Nanobody variants against a stress-response A/B barrel protein from Ilumatobacter

Target sequence: MFRHVVMFKWNDDVDQAHIDEFSETLTAVAASVPEVGDFRHGPDLQISDGNYDYVIVGEYASVDDYAVYRDHPDHKALIEKYLAGSISARAAVQYDAG

Starting nanobody: QVQLQESGGGLVQAGGSLRLSCAVSGITSDPFLMYWYRQAPGKQRELVAIITWSGVAFYADSAKGRFTISRDNTKNTVYLQMDNLKPEDTAVYYCNAFYGSKEYWGQGTQVTVSS

The predicted pose of the binder on its target:
Amino acid sequence: MFRHVVMFKWNDDVDQAHIDEFSETLTAVAASVPEVGDFRHGPDLQISDGNYDYVIVGEYASVDDYAVYRDHPDHKALIEKYLAGSISARAAVQYDAG
Amino acid sequence: QVQLQESGGGLVQAGGSLRLSCAVSGITSDPFLMYWYRQAPGKQRELVAIITWSGVAFYADSAKGRFTISRDNTKNTVYLQMDNLKPEDTAVYYCNAFYGSKEYWGQGTQVTVSS
């Protein structure tokens, strides 16, 4: 099981409507790609200082299945519309979850 | 040149139905996401529905159960079937696409629902 965890911080000019549309579009895109397994995402609850603002956790049967999602045109369009130019920091880990 | 043209708006009595169309030109072979938004007088533009290239749809709460988004990729056209219309659905409806790192909007089509 390949697991991809990514988190990011929004730029100061990003509003709640942007975040909501991103979240809804991300759910739609992930659901449309059969190679995507469990897929969870959401904003940080702001309980602790220093956290990132948003997290995505995707599971895939293999690295090849992850690559199908990564390279999917709908995924690329989503990233270009909502993240490119709108985030100030990004961190990611990809690991074997068993 | 990418262009979006909405059609199908008009005046309808409450409880009635309308089918909006959004014809997309200037995109010939590439997948793209499509959105319907609406803007009522004095309100901010709001999301109504999203459809992926493969036809998976998501709806705002106000649209669930009454509106259906669909697409015909052979015609590059997206539809919004609106059933059981209510006066609060009165708005200008816009289609939207994101393609080639740019966002494209139609001119909008007026939907007016009388009581």

The site is largely helical. The nanobody meets it between target Glu21 and Ser32 and between target Pro73 and Lys81, using all three CDR loops and framework Tyr37. Numbering is sequential along each chain, with no antibody scheme applied. Every structure and binding change here is computed, and none is confirmed by measurement. All mutations are in the nanobody, and each variant is compared with the parent sequence, the best design so far.

Variant 1. Phenylalanine 32 in CDR1, which only grazes target Asp74, goes to proline. The variant's predicted binding parallels that of the parent sequence, which is retained. Pro32 has no lasting target contact. Nanobody Asp30 and Trp53 replace Pro31 against target Pro73, and Leu33 leaves target Val29. The aromatic ring appears dispensable here.

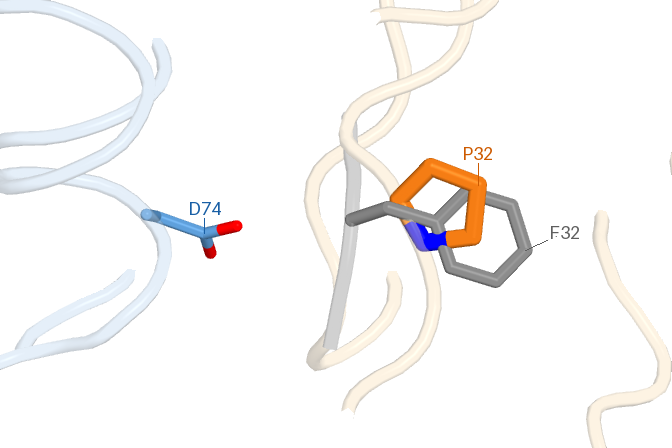
Phenylalanine 32 to proline near target Asp74, with the old side chain gray, the new one orange and target residues blue. Each close-up shows one of several predicted models, with close polar atoms joined by dashes; the text goes by what most predictions agree on, which may be fewer bonds.

Variant 2. Threonine 52 in CDR2, which rests against target Ala28, Val29 and Ser32, goes to arginine. This mutation is predicted to weaken the interaction greatly and is dropped. No reliable bound arrangement emerges. A long, charged side chain probably cannot fit where compact threonine lies close against the helix.

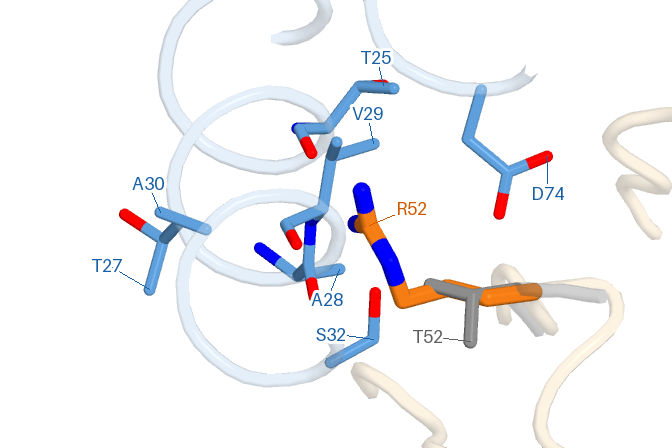
Threonine 52 to arginine, overlaid on the parent pose, with target Ala28, Val29, Ser32 and their neighbors.

Variant 3. Phenylalanine 98 in CDR3, which lies against target Glu80 and Lys81, goes to aspartate. In silico, affinity declines steeply relative to the parent sequence, which stays. The nanobody cannot be placed with confidence. Aspartate likely forfeits the ring's broad packing on the aliphatic parts of those side chains, and it may also repel Glu80.

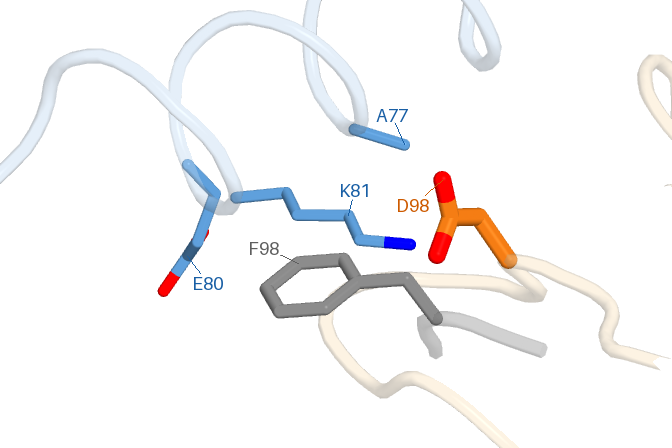
Phenylalanine 98 to aspartate, with target Ala77, Glu80 and Lys81.

Variant 4. Leucine 33 in CDR1 goes to tyrosine, and threonine 52 to serine. The leucine touches target Val29 and Asp74, and the threonine touches Ala28, Val29 and Ser32. After these mutations, predicted affinity is much lower, and neither is kept. The binding mode is uncertain. Tyrosine may crowd the site while serine gives up a packing methyl group, but their effects cannot be separated.

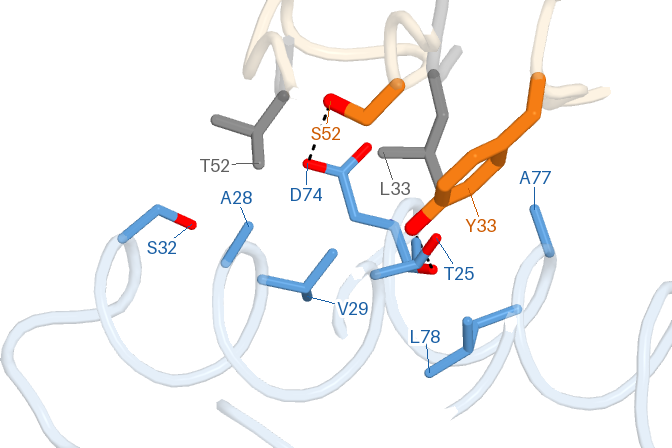
Leucine 33 to tyrosine and threonine 52 to serine, with target residues including Ala28, Val29, Ser32 and Asp74.

Variant 5. Phenylalanine 32, at the edge of target Asp74, goes to tyrosine, and leucine 33, against target Val29 and Asp74, goes to glycine. Expected affinity for the target: sharply reduced, so the parent sequence stands. No dependable complex is obtained. Removing the leucine side chain plausibly leaves a hollow, although the tyrosine may contribute too.

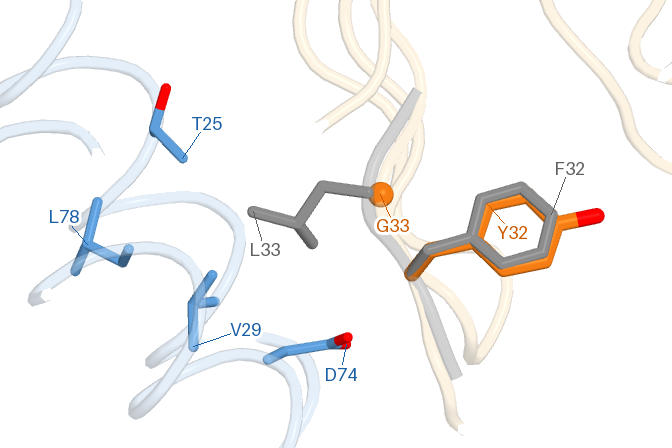
Phenylalanine 32 to tyrosine and leucine 33 to glycine, overlaid on the parent pose, with target Thr25, Val29, Asp74 and Leu78.

Variant 6. Leucine 33, which contacts target Val29 and Asp74, goes to serine. In predicted binding, this variant falls far short of the parent sequence and is set aside. Its placement is unresolved. This single mutation isolates position 33 and suggests that a small polar group cannot replace leucine's hydrophobic bulk between the two stretches of the site.

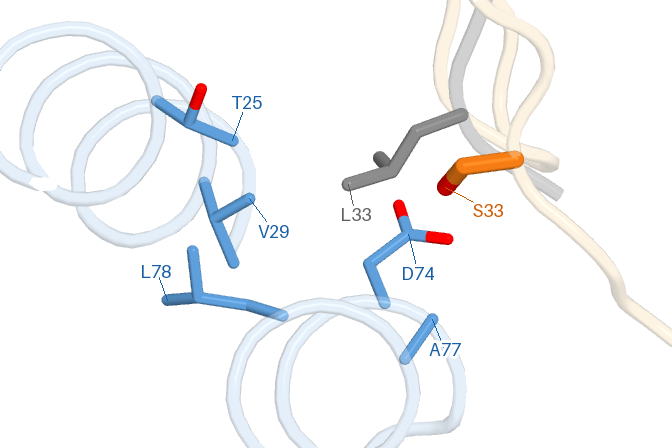
Leucine 33 to serine, with target Thr25, Val29, Asp74, Ala77 and Leu78.

Variant 7. Serine 54 in CDR2 goes to tyrosine, and phenylalanine 98 to isoleucine. The serine brushes target Ser32 and Asp74, and the phenylalanine covers target Glu80 and Lys81. The pair is predicted to weaken the interaction severely and is discarded. No convincing pose results. Isoleucine may be a poor substitute for a flat ring, or tyrosine may be too large at 54.

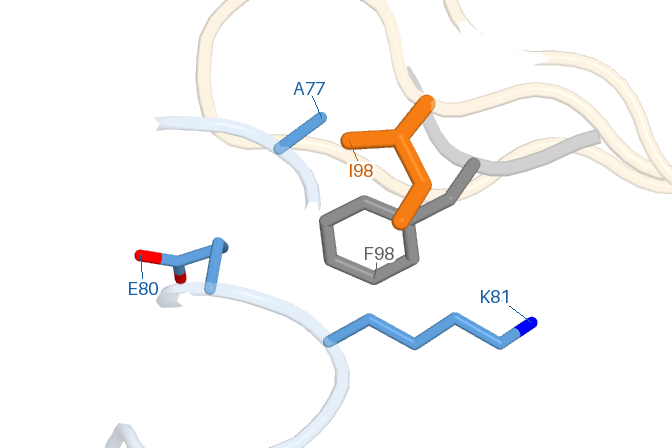
Phenylalanine 98 to isoleucine, with target Ala77, Glu80 and Lys81.

Variant 8. Tryptophan 53 in CDR2, which makes a backbone hydrogen bond to target Asp74, goes to leucine. Computed affinity improves, and this variant becomes the parent sequence. The backbone bond persists. Nanobody Leu33 trades target Val29 for Thr25 and Leu78, Phe32 replaces Pro31 against target Pro73, and Ser101 loses its hydrogen bond to target Glu80. The smaller side chain may let neighboring CDR1 settle more closely.

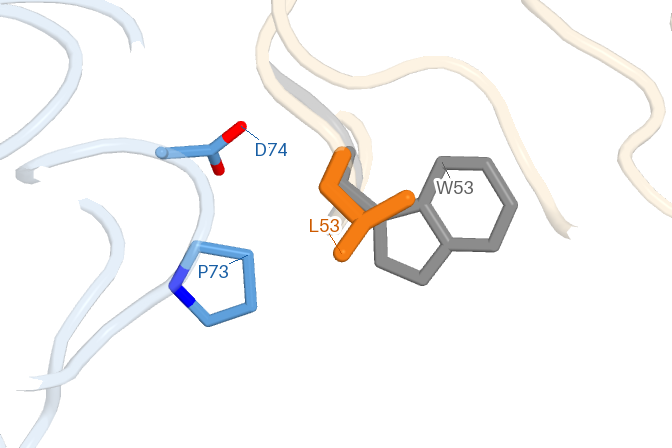
Tryptophan 53 to leucine, with target Pro73 and Asp74.

Variant 9. Leucine 33, now nestled among target Thr25, Asp74, Ala77 and Leu78, goes to arginine. After this mutation, modelled affinity is far lower, and leucine is retained. There is no trustworthy bound structure. Although Asp74 offers an opposite charge, the mostly nonpolar pocket probably cannot accommodate arginine's length and charged tip.

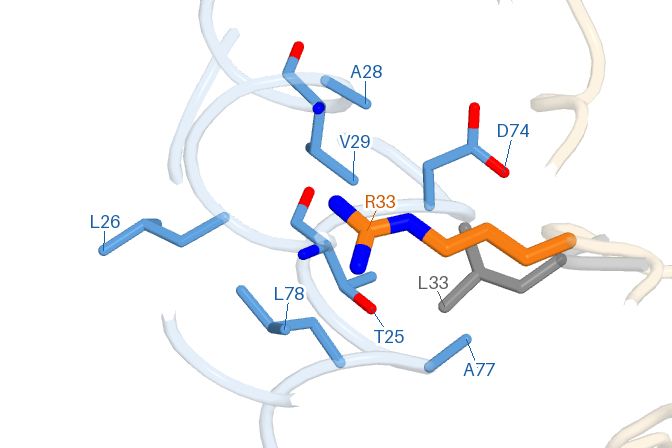
Leucine 33 to arginine, overlaid on the parent pose, with target residues including Thr25, Asp74, Ala77 and Leu78.

Variant 10. Phenylalanine 32, now against target Pro73 and Ala77, and serine 54, in slight contact with target Ser32 and Asp74, both go to tyrosine. Predicted affinity for the target: reduced, and the parent sequence stays. Tyr32 only skims Asp74, Tyr54 reaches target His72, and nanobody Leu33 loses target Leu78. The added bulk may unseat Leu33, but neither tyrosine can be singled out.

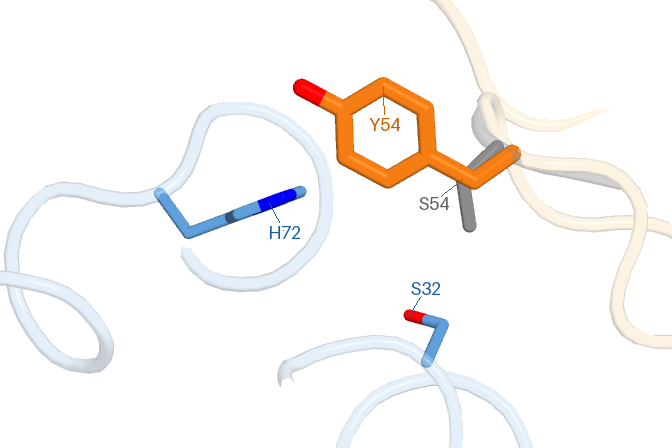
Serine 54 to tyrosine, with target Ser32 and His72.

Variant 11. Leucine 33 goes to glycine, and asparagine 96 in CDR3 to glutamine. The leucine sits among target Thr25, Asp74, Ala77 and Leu78, and the asparagine hydrogen-bonds to target Lys81. The variant's predicted binding badly underperforms the parent sequence, so both mutations are dropped. Its orientation remains undetermined. Losing leucine could be explanation enough, which leaves the effect of the longer amide unknown.

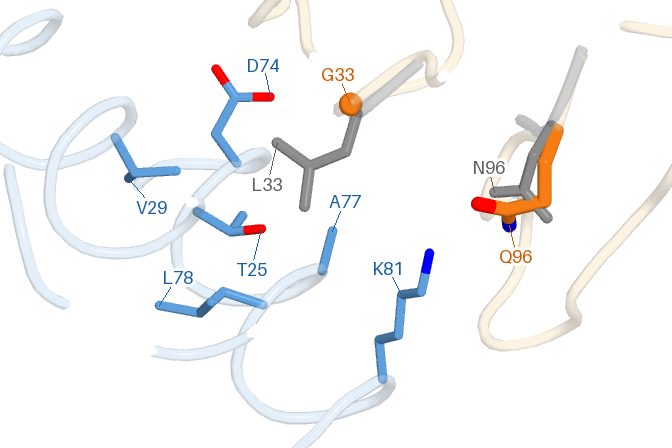
Leucine 33 to glycine and asparagine 96 to glutamine, overlaid on the parent pose, with target residues including Thr25, Leu78 and Lys81.

Variant 12. Leucine 53, whose backbone bonds to target Asp74, goes to isoleucine. This is predicted to leave the interaction about as strong, and leucine stays. The backbone bond survives. Nanobody Ser101 and Glu103 gain packing on target Glu80 and Lys81, respectively, while Leu33 loses target Leu78, Thr52 loses target Val29, and Asn96 loses its bond to Lys81. Either aliphatic isomer seems adequate, perhaps because the main chain makes the contact.

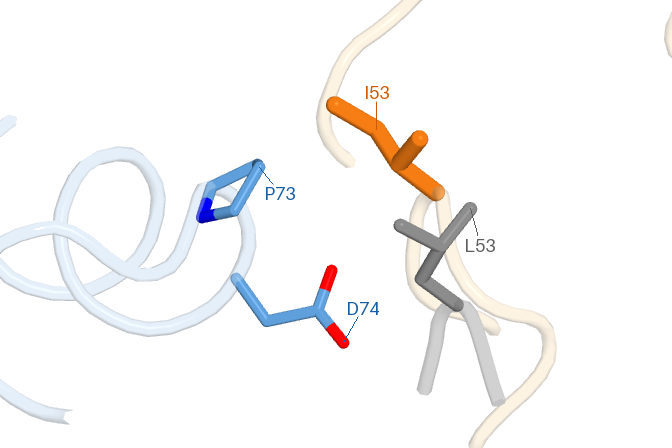
Leucine 53 to isoleucine, with target Pro73 and Asp74.

Variant 13. Serine 29 in CDR1, with no stable target contact, goes to aspartate, and phenylalanine 32, against target Pro73 and Ala77, goes to proline. In silico, affinity improves, and both mutations enter the parent sequence. Asp29 makes no stable contact either, and Pro32 only grazes target Asp74. Nanobody Leu33 regains target Val29, Tyr35 meets target Tyr82, and framework Leu47 meets target Glu21, while Phe98 leaves target Ala77. A change in loop shape may be responsible. Proline alone is neutral in variant 1, but the background differs, so neither mutation can take the credit.

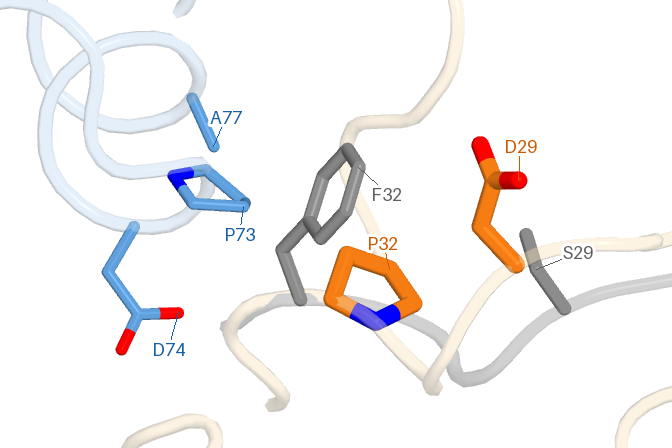
Serine 29 to aspartate and phenylalanine 32 to proline, with target Pro73, Asp74 and Ala77.

Variant 14. Serine 54, which lightly touches target Ser32 and Asp74, goes to valine. After this mutation, expected affinity is lower, and serine is kept. Valine makes the same marginal contacts, so these do not explain the decline. Given the tyrosine variants as well, this edge position may prefer a small polar residue.

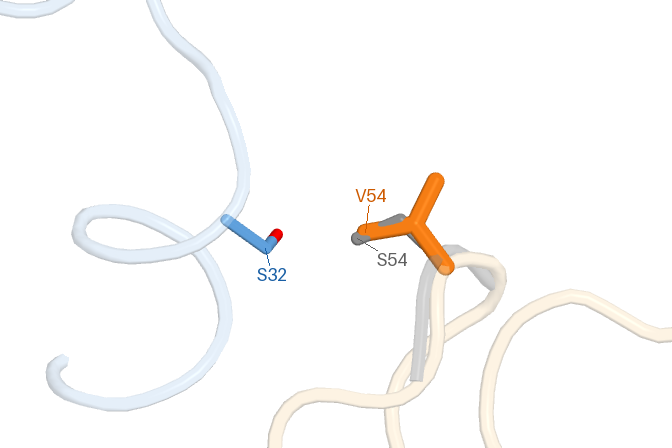
Serine 54 to valine, with target Ser32.

Variant 15. Threonine 28 in CDR1, which has no sustained contact with the target, goes to serine. Predicted affinity for the target: essentially unchanged, so the parent sequence remains. Serine also stays clear of the interface, where the lost methyl group presumably plays no part.

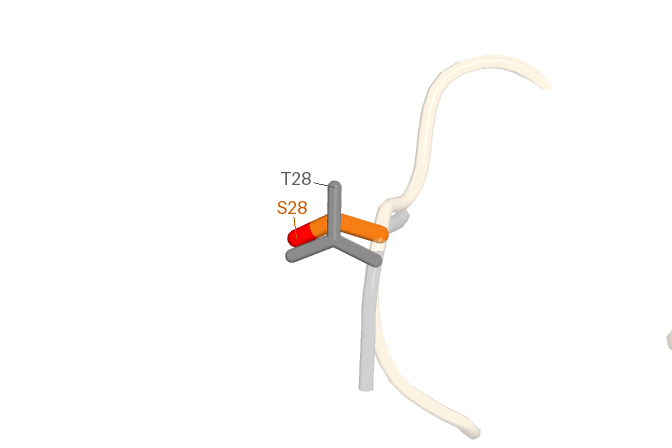
Threonine 28 to serine, with no target residue near enough to draw.

Variant 16. Phenylalanine 58 in CDR2, now against target Glu24, goes to glycine, and lysine 102 in CDR3, without a steady target contact, goes to threonine. The variant's predicted binding outperforms the parent sequence, and both mutations are carried forward. Gly58 hardly meets Glu24, and Thr102 stays off the target. Nanobody Tyr59 gains a backbone hydrogen bond to Glu24, while Tyr35 packs against target Thr25 and loses its hydrogen bonds to Thr25 and Tyr82. Removing the ring may let the main chain approach, though neither mutation is tested alone.

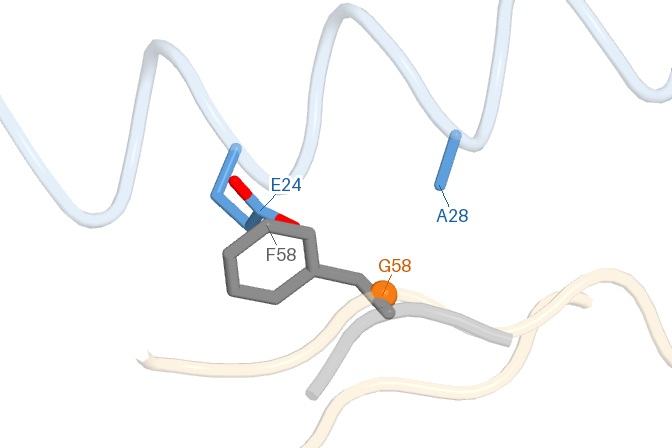
Phenylalanine 58 to glycine, with target Glu24 and Ala28.

Variant 16 is the best design overall and is predicted to bind far better than the starting nanobody, with a confidently modelled interface. It carries Asp29, Pro32, Leu53, Gly58 and Thr102.

Final sequence: QVQLQESGGGLVQAGGSLRLSCAVSGITDDPPLMYWYRQAPGKQRELVAIITLSGVAGYADSAKGRFTISRDNTKNTVYLQMDNLKPEDTAVYYCNAFYGSTEYWGQGTQVTVSS

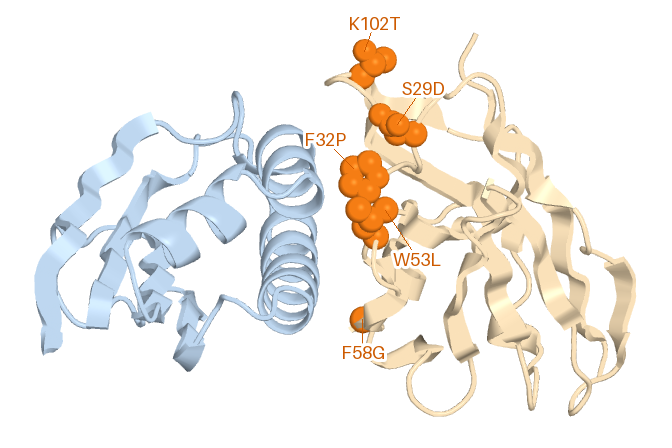
The final complex, with the target pale blue, the nanobody pale orange and the mutated side chains as orange spheres.

The predictions favor a medium-sized hydrophobic residue at nanobody position 33, where leucine ends up among target Thr25, Val29, Asp74, Ala77 and Leu78. They also favor compact Thr52 against target Ala28, Val29 and Ser32, and aromatic Phe98 across target Glu80 and Lys81. Leucine or isoleucine suits position 53, whose backbone bonds to target Asp74. Polar partners complete the modelled interface: nanobody Tyr37 hydrogen-bonds to target Glu21 and Lys81, Asn96 and Glu103 engage Lys81, and the Tyr59 backbone bonds to target Glu24. Of these, only Asn96 is ever varied, and never alone.

Proline at 32 and glycine at 58 fit well, though each is adopted alongside another mutation. The predictions argue against tiny, polar or oversized residues at 33, arginine at 52, aspartate at 98 and larger side chains at 54. They favor preserving the central packing and adjusting the loops around it.